Point mutations in a minibinder against a Cytophagales ABM domain-containing protein

Target, an ABM domain-containing protein from Cytophagales (possibly one domain of it): MAQFFHHNAFGYCLRCPRTRHLHLCFGNLALVTTTAEFQEFRRFIEEEHERNYSAYRDPEARCIALRTPAERMALVISWQELEQLHEILENTALLLEVEGLLG

Starting design, an 80-residue minibinder: NIPVKLKVELKALSPKIYLITMETMGLRITFIVKKKNYDAVVLETFRFLKKGPSQKELIKFLRRLAKKYGAELDIEYIDN

This is the structural model for those sequences.
């Protein structure tokens, strides 16, 4: 049975019981990562969230271009979507840390 | 091995301020805390919960924890 960490309107993150890899799904994309790869992506999104923060930005305009692991490809999302992606990643990371503490 | 029935959620209010909501032991607990301290607040709460405290003991601990980290704390009783 898959272990879900967090979900919202943009996506979710879960851990596959067979592989123990994290499956991060958002928009039309799916990433399968090790825990280390997840944390690297999380740090990238954290930096983008901080850089693109604006109280006056139109939250629905898709004007934020994010690099992807694939060359010559960018993910273009809105502030609202970046906020939701950041939320998925930060909540997942928190629950992974809590899981380690509890047992 | 504590099967703590705990819901934990966070939201970034700004790049430097996090809102953390926890639900456990009939309480909804909200912290507003600096990003640099959010993990410490959550982890110390979970360590305390592992000791099997009463609801009253948990509330007292959470107030001390909020003071320790300069966090805002709100505690609501929930009836679910």

The site lies mainly along the target's C-terminal helix, where polar Glu87, Glu90, Asn91 and Glu97 accompany hydrophobic Leu94, Leu95, Val98, Leu101 and Leu102, with His6 and Arg42 nearby. The starting binder meets it through its first helix (Tyr38, Asp39, Val42, Leu43, Phe46, Arg47), first strand (Val8, Glu9, Leu10) and second strand (Tyr18). Its loops reach target Glu46, Glu50 and Tyr53.

All structures and changes in binding described here are computed, and none has been checked by experiment. Each design is compared with the parent sequence, meaning the best design up to that point.

1. Y18I is a poorer predicted binder than the starting design. Tyr18, on the binder's second strand, rests against target His86 and hydrogen bonds to Glu90. Isoleucine has neither the ring nor the hydroxyl, which may account for the loss, although the variant cannot be placed reliably on the target.

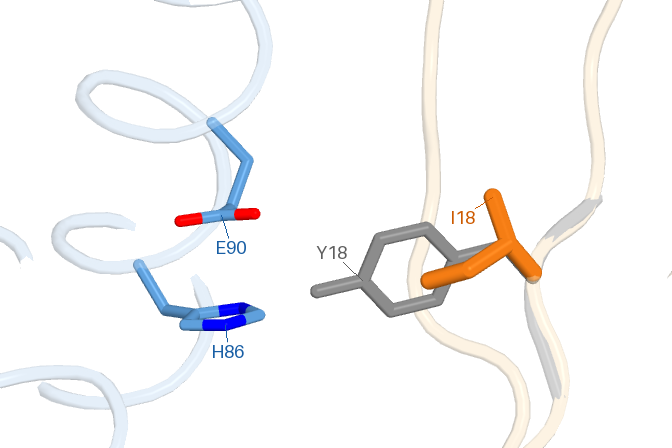
Y18I overlaid on the parent pose, with the old side chain in gray, the new one in orange and target His86 and Glu90 in blue. Only one of the repeated predictions is pictured each time, with dashes for its possible hydrogen bonds; some don't hold up in repeat predictions, and the text doesn't count them.

2. Y18M also underperforms in silico. Methionine is longer and more flexible than isoleucine, but it too cannot donate the hydrogen bond that Tyr18 gives target Glu90. Its binding geometry is uncertain, yet the two results suggest that hydrophobic bulk alone does not replace this tyrosine.

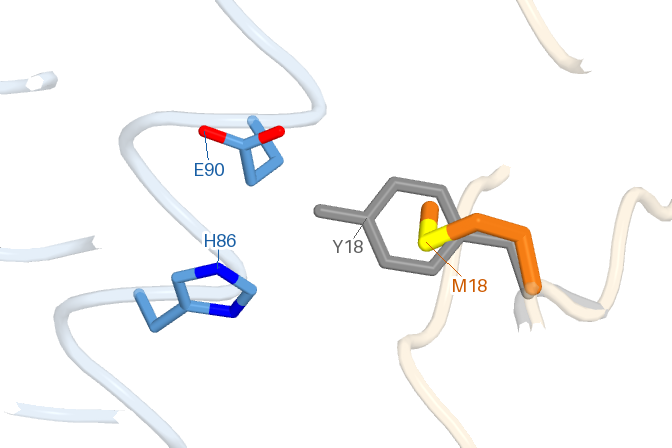
Y18M overlaid on the parent pose, beside target His86 and Glu90.

3. L43Y is disfavored by the calculation. Leu43, on the binder's first helix, lies against target Glu97 and Leu101. A larger, rigid ring may fit poorly between the helices, but there is no dependable model of the variant complex to confirm this. The starting design remains the parent sequence.

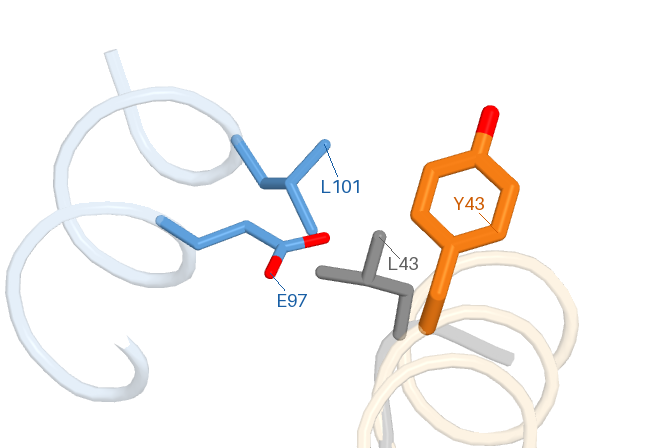
L43Y with target Glu97 and Leu101.

4. I2P/D39R is a better predicted binder. Binder loop position 2 makes no stable target contact as either residue. On the first helix, Asp39 places a negative charge near target Glu97, whereas Arg39 forms a salt bridge with it. Turning repulsion into attraction is a plausible explanation, though neither mutation is tested alone. Elsewhere, binder Tyr38 gains a hydrogen bond to target Glu90, while binder Val8 leaves target Leu94 and binder Tyr18 leaves target His86 and Glu90. Both mutations are carried forward.

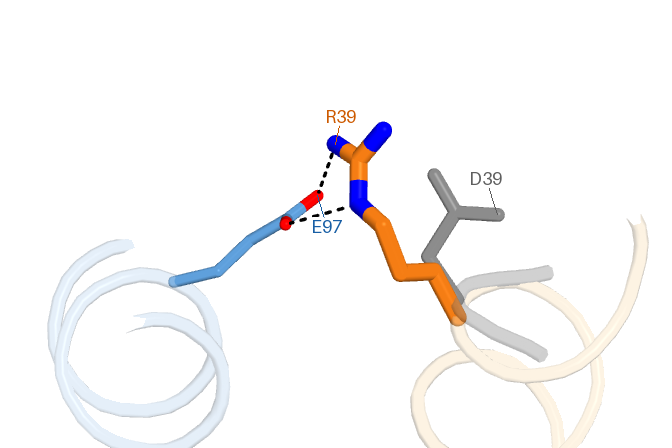
D39R with target Glu97.

5. F46A is predicted to be beneficial. Phe46, on the binder's first helix, contacts target Val98 and Leu102, and alanine instead touches Leu101 and Leu102. The small side chain may let the helices settle together more comfortably, even though this patch is hydrophobic. The gain comes despite lost packing between binder Lys35 and target Glu46 and a lost hydrogen bond between binder Tyr38 and target Arg42. F46A joins the parent sequence.

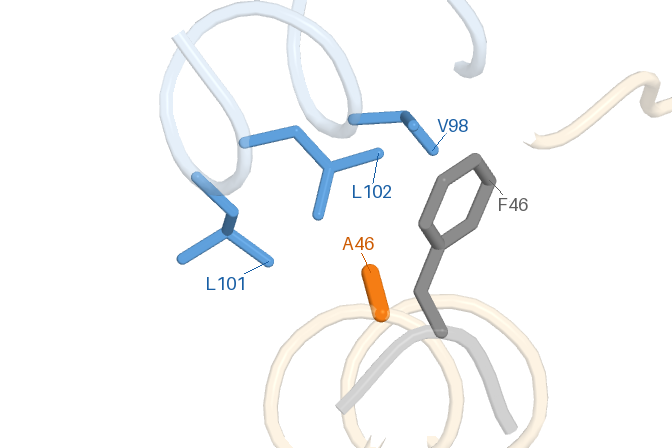
F46A with target Val98, Leu101 and Leu102.

6. Y38G is a far poorer predicted binder. In the parent sequence, Tyr38 hydrogen bonds to target Glu90 and presses against Leu94. Glycine removes the side chain responsible for both and tends to destabilize helices. Either effect could contribute, and the calculation finds no trustworthy arrangement for the complex.

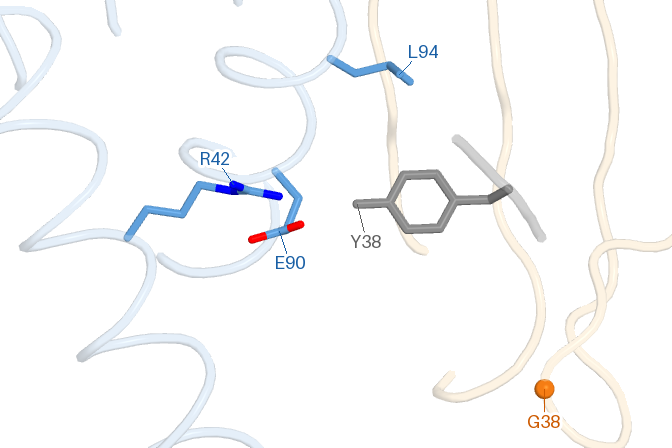
Y38G overlaid on the parent pose, near target Arg42, Glu90 and Leu94.

7. P15Y outperforms the parent sequence in silico by a wide margin. Binder loop residue Pro15 sits against target Tyr53, but Tyr15 has no persistent target contact, so its own contacts do not explain the gain. The binder does shift position. Its Leu10 trades a backbone hydrogen bond to target Asn91 for packing against that residue, and its Tyr18 and Tyr38 both gain hydrogen bonds to Asn91. Binder Val4 parts from target Leu102, and binder Lys35 loses its salt bridge to target Glu46. The benefit may therefore be indirect, arising from the regrouping around Asn91. P15Y is carried forward.

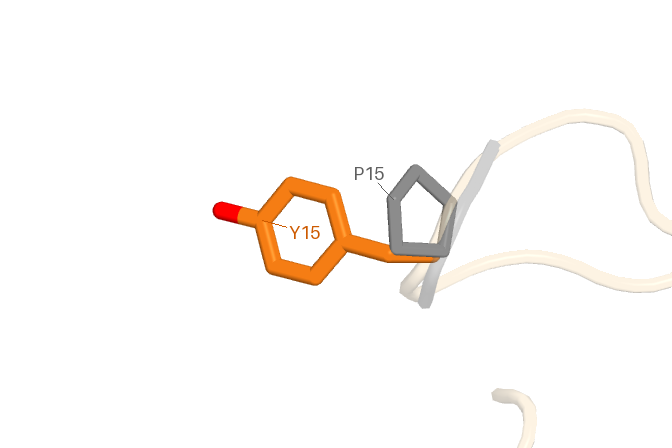
P15Y with the earlier binder overlaid on the new pose and no target residue close enough to be drawn.

8. L43N is predicted to be deleterious. Binder Leu43 now contacts target Leu94 and Glu97, while asparagine hydrogen bonds to Glu97 and lies against it and Leu101. The binder moves, so that Leu10 reverts from packing to a backbone hydrogen bond with target Asn91, and Tyr18 loses its bond there. Binder Val4 replaces Leu6 against target Leu102, and binder Val8 returns to target Leu94. The new polar contact apparently does not repay the loss of leucine's packing and the rearrangement.

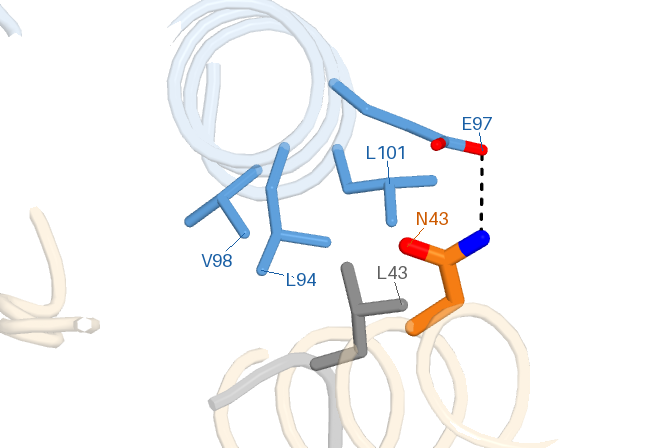
L43N with target Leu94, Glu97, Val98 and Leu101.

9. A12R is predicted to be neutral. Ala12, on the binder's first strand, only grazes target Glu87, whereas arginine reaches Glu83 and forms a salt bridge. An ion pair at the edge of a site may gain little once it has displaced water and immobilized a long side chain. The mutation is not kept.

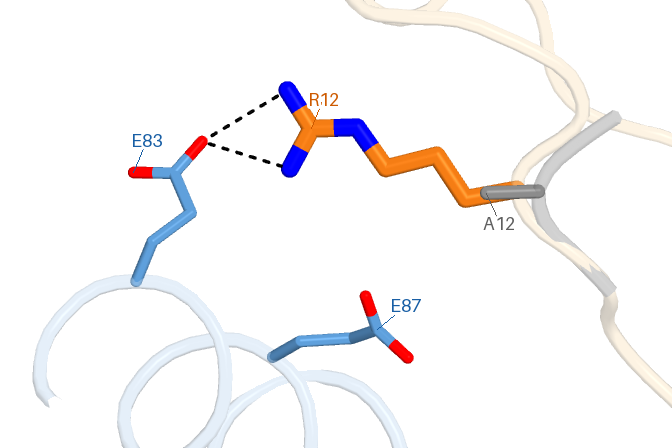
A12R with target Glu83 and Glu87.

10. V4M performs about as well as the parent sequence in silico. Binder loop residue Val4 scarcely reaches target Leu102, and the longer methionine rests against it. Extra contact between the ends of the two chains seems to count for little, and Val4 stays.

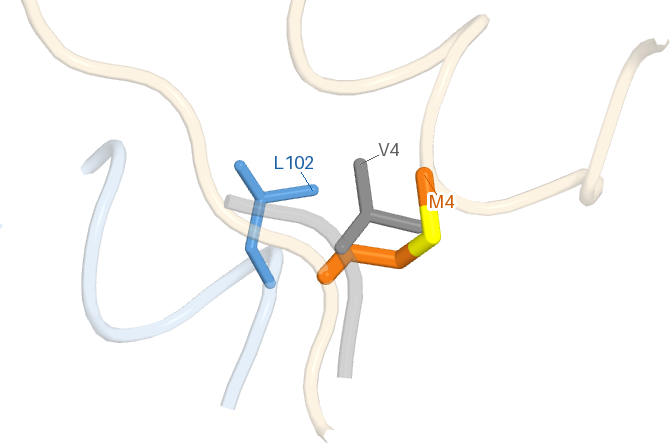
V4M with target Leu102.

11. V42L is neither favored nor disfavored by the calculation. Val42, on the binder's first helix, contacts target Leu94, and leucine extends this to Val98. Binder Val4 and Ala46 also pick up target Leu102, and binder Leu10 picks up target Leu95. The position appears to tolerate a slightly larger aliphatic residue, but the added contacts bring no predicted advantage, and the parent sequence is unchanged.

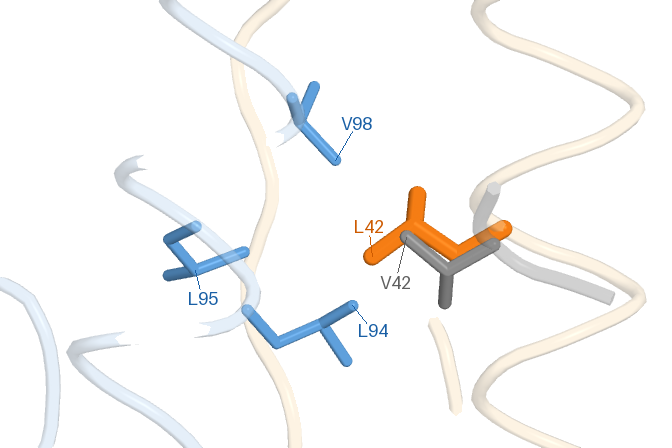
V42L with target Leu94, Leu95 and Val98.

12. L10H is strongly disfavored by the calculation. Leu10, on the binder's first strand, lies against target Asn91. Histidine keeps that contact and adds a hydrogen bond, but binder Tyr18 loses its own bond to Asn91 and binder Tyr38 no longer packs there. The polar ring may disturb an arrangement worth more than the bond it supplies.

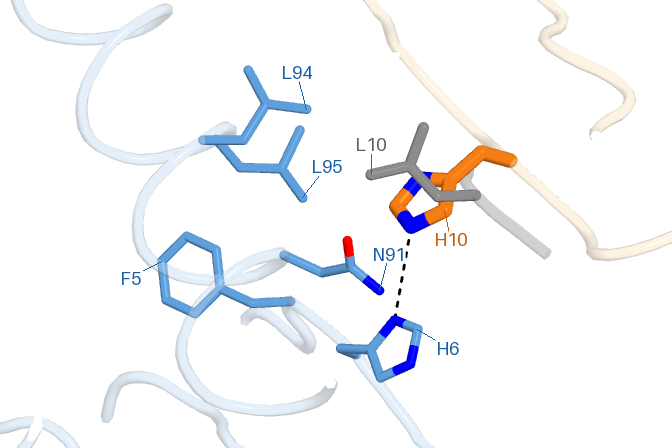
L10H with target Phe5, His6, Asn91, Leu94 and Leu95.

13. Y18F/K50M is a much poorer predicted binder. Without the hydroxyl, binder Phe18 loses the hydrogen bond to target Asn91 and only brushes it. On the binder's first helix, Lys50 hardly reaches target Leu101 and Leu102, whereas Met50 settles against Leu101. Binder Ala46 also gains contact with target Leu102. The missing hydroxyl is the likelier cause, given designs 1 and 2, but the two mutations are not separated.

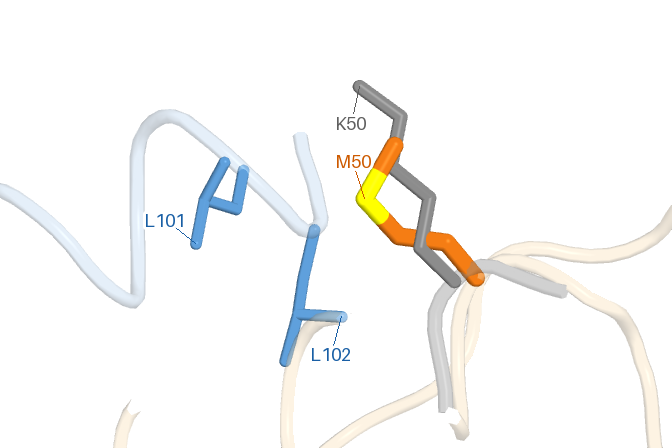
K50M with target Leu101 and Leu102.

14. L10D is predicted to be highly deleterious. Aspartate gives up leucine's packing against target Asn91 and makes only marginal contact with it and His6. Binder Tyr18 again loses its hydrogen bond to Asn91. A salt bridge from binder Arg39 to target Glu97 and contact between binder Ala46 and target Leu102 appear without compensating. Together with L10H, this suggests that a nonpolar residue here supports the neighboring hydrogen bond.

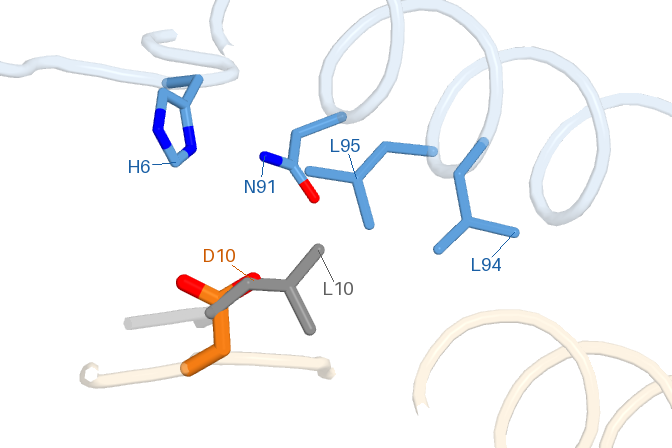
L10D with target His6, Asn91, Leu94 and Leu95.

15. L6F/A46W underperforms severely in silico. In the parent sequence, loop residue Leu6 contacts target Leu102, and helix residue Ala46 contacts target Val98. With both enlarged, the binder has no reliable placement. Crowding by tryptophan would agree with the earlier preference for alanine over phenylalanine at position 46, although L6F may also contribute.

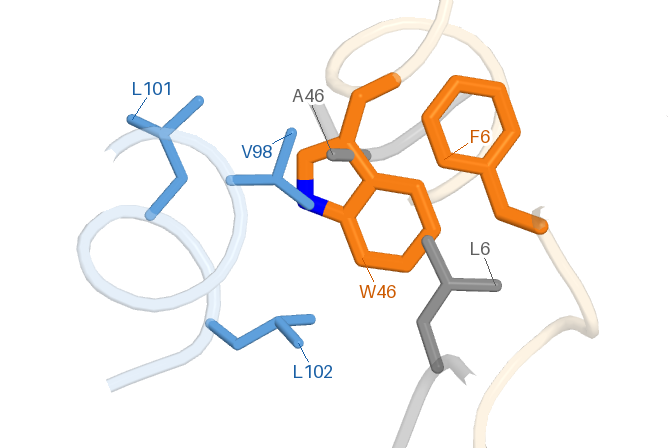
L6F/A46W with target Val98, Leu101 and Leu102.

16. V42R is a far poorer predicted binder. Binder Val42 sits against target Leu94, and the arginine variant yields no credible bound structure. Since leucine is tolerated here, the probable difficulty is fitting a long, charged side chain against a hydrophobic stretch of the target helix.

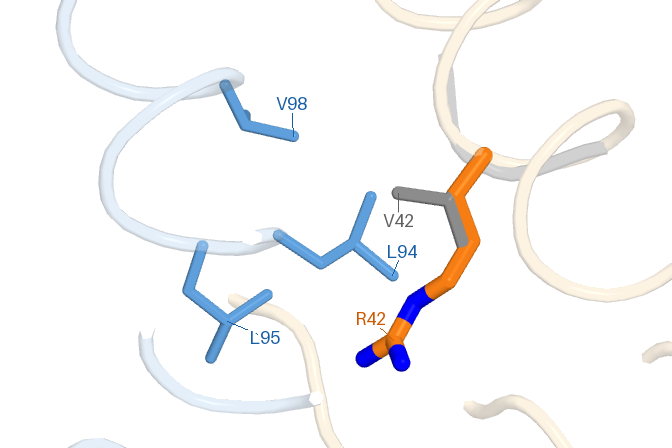
V42R overlaid on the parent pose, near target Leu94, Leu95 and Val98.

17. S14N/Y15P is heavily disfavored by the calculation. Neither Ser14, on the binder's first strand, nor Tyr15 holds a steady target contact. Asn14 just reaches target Tyr53, and the restored Pro15 lies against it again. The binder shifts, with Leu10 exchanging its packing against target Asn91 for the backbone hydrogen bond and Tyr18 losing its bond there. Binder Tyr38 bonds to target Glu90, and binder Val4 replaces Leu6 at target Leu102. This reverses much of design 7 and points to the proline, although a share for S14N cannot be excluded.

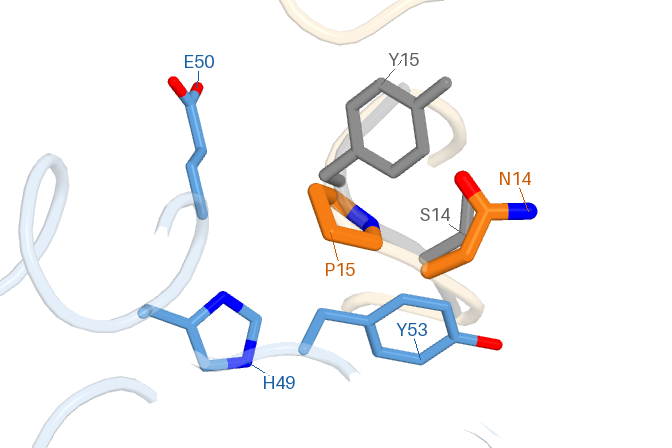
S14N/Y15P with the earlier binder overlaid on the new pose, near target His49, Glu50 and Tyr53.

The best of the series is design 7, which carries I2P/P15Y/D39R/F46A. It is a far better predicted binder than the starting design, and its interface is modelled with confidence.

Final sequence: NPPVKLKVELKALSYKIYLITMETMGLRITFIVKKKNYRAVVLETARFLKKGPSQKELIKFLRRLAKKYGAELDIEYIDN

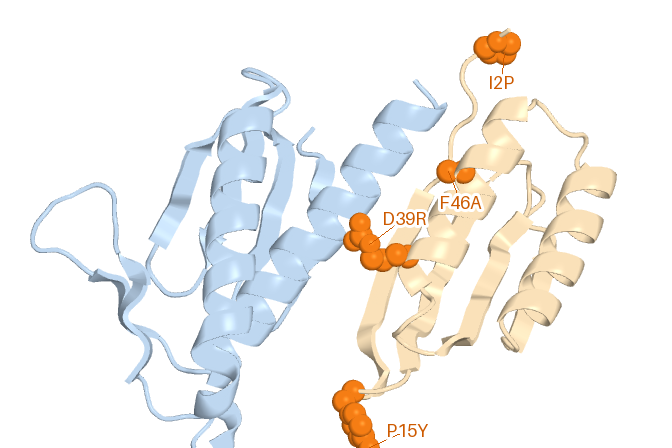
The whole final complex, with the target in pale blue, the binder in pale orange and the side chains that differ from the start as orange spheres.

The predictions favor a binder organized around target Asn91 and the hydrophobic helix face beyond it. Binder Leu10 packs against Asn91, while Tyr18 and Tyr38 hydrogen bond to it, with Tyr38 also covering target Leu94. The preferred combination is a nonpolar side chain at position 10 and tyrosines at 18 and 38. Tyrosine is strongly preferred to proline at binder position 15, apparently through its effect on the pose.

Along the hydrophobic face, the calculation favors aliphatic binder residues of modest size. These are valine or leucine at 42 and leucine at 43 against target Leu94, and alanine at 46 against target Val98. Binder Val8 and Leu6 complete the surface at target Leu95 and Leu102. At binder position 39, arginine appears to suit the acidic surroundings better than aspartate. It pairs with target Glu90 in the final model, despite the nearby positive charge of target Arg42.

The predictions argue against polar or charged residues at binder position 10, removal of either tyrosine at Asn91, arginine at 42, tyrosine or asparagine at 43, and probably large aromatic rings at 46. An extra peripheral salt bridge or hydrophobic contact brings no computed gain, and a new hydrogen bond is a poor trade when it comes with disruption around target Asn91.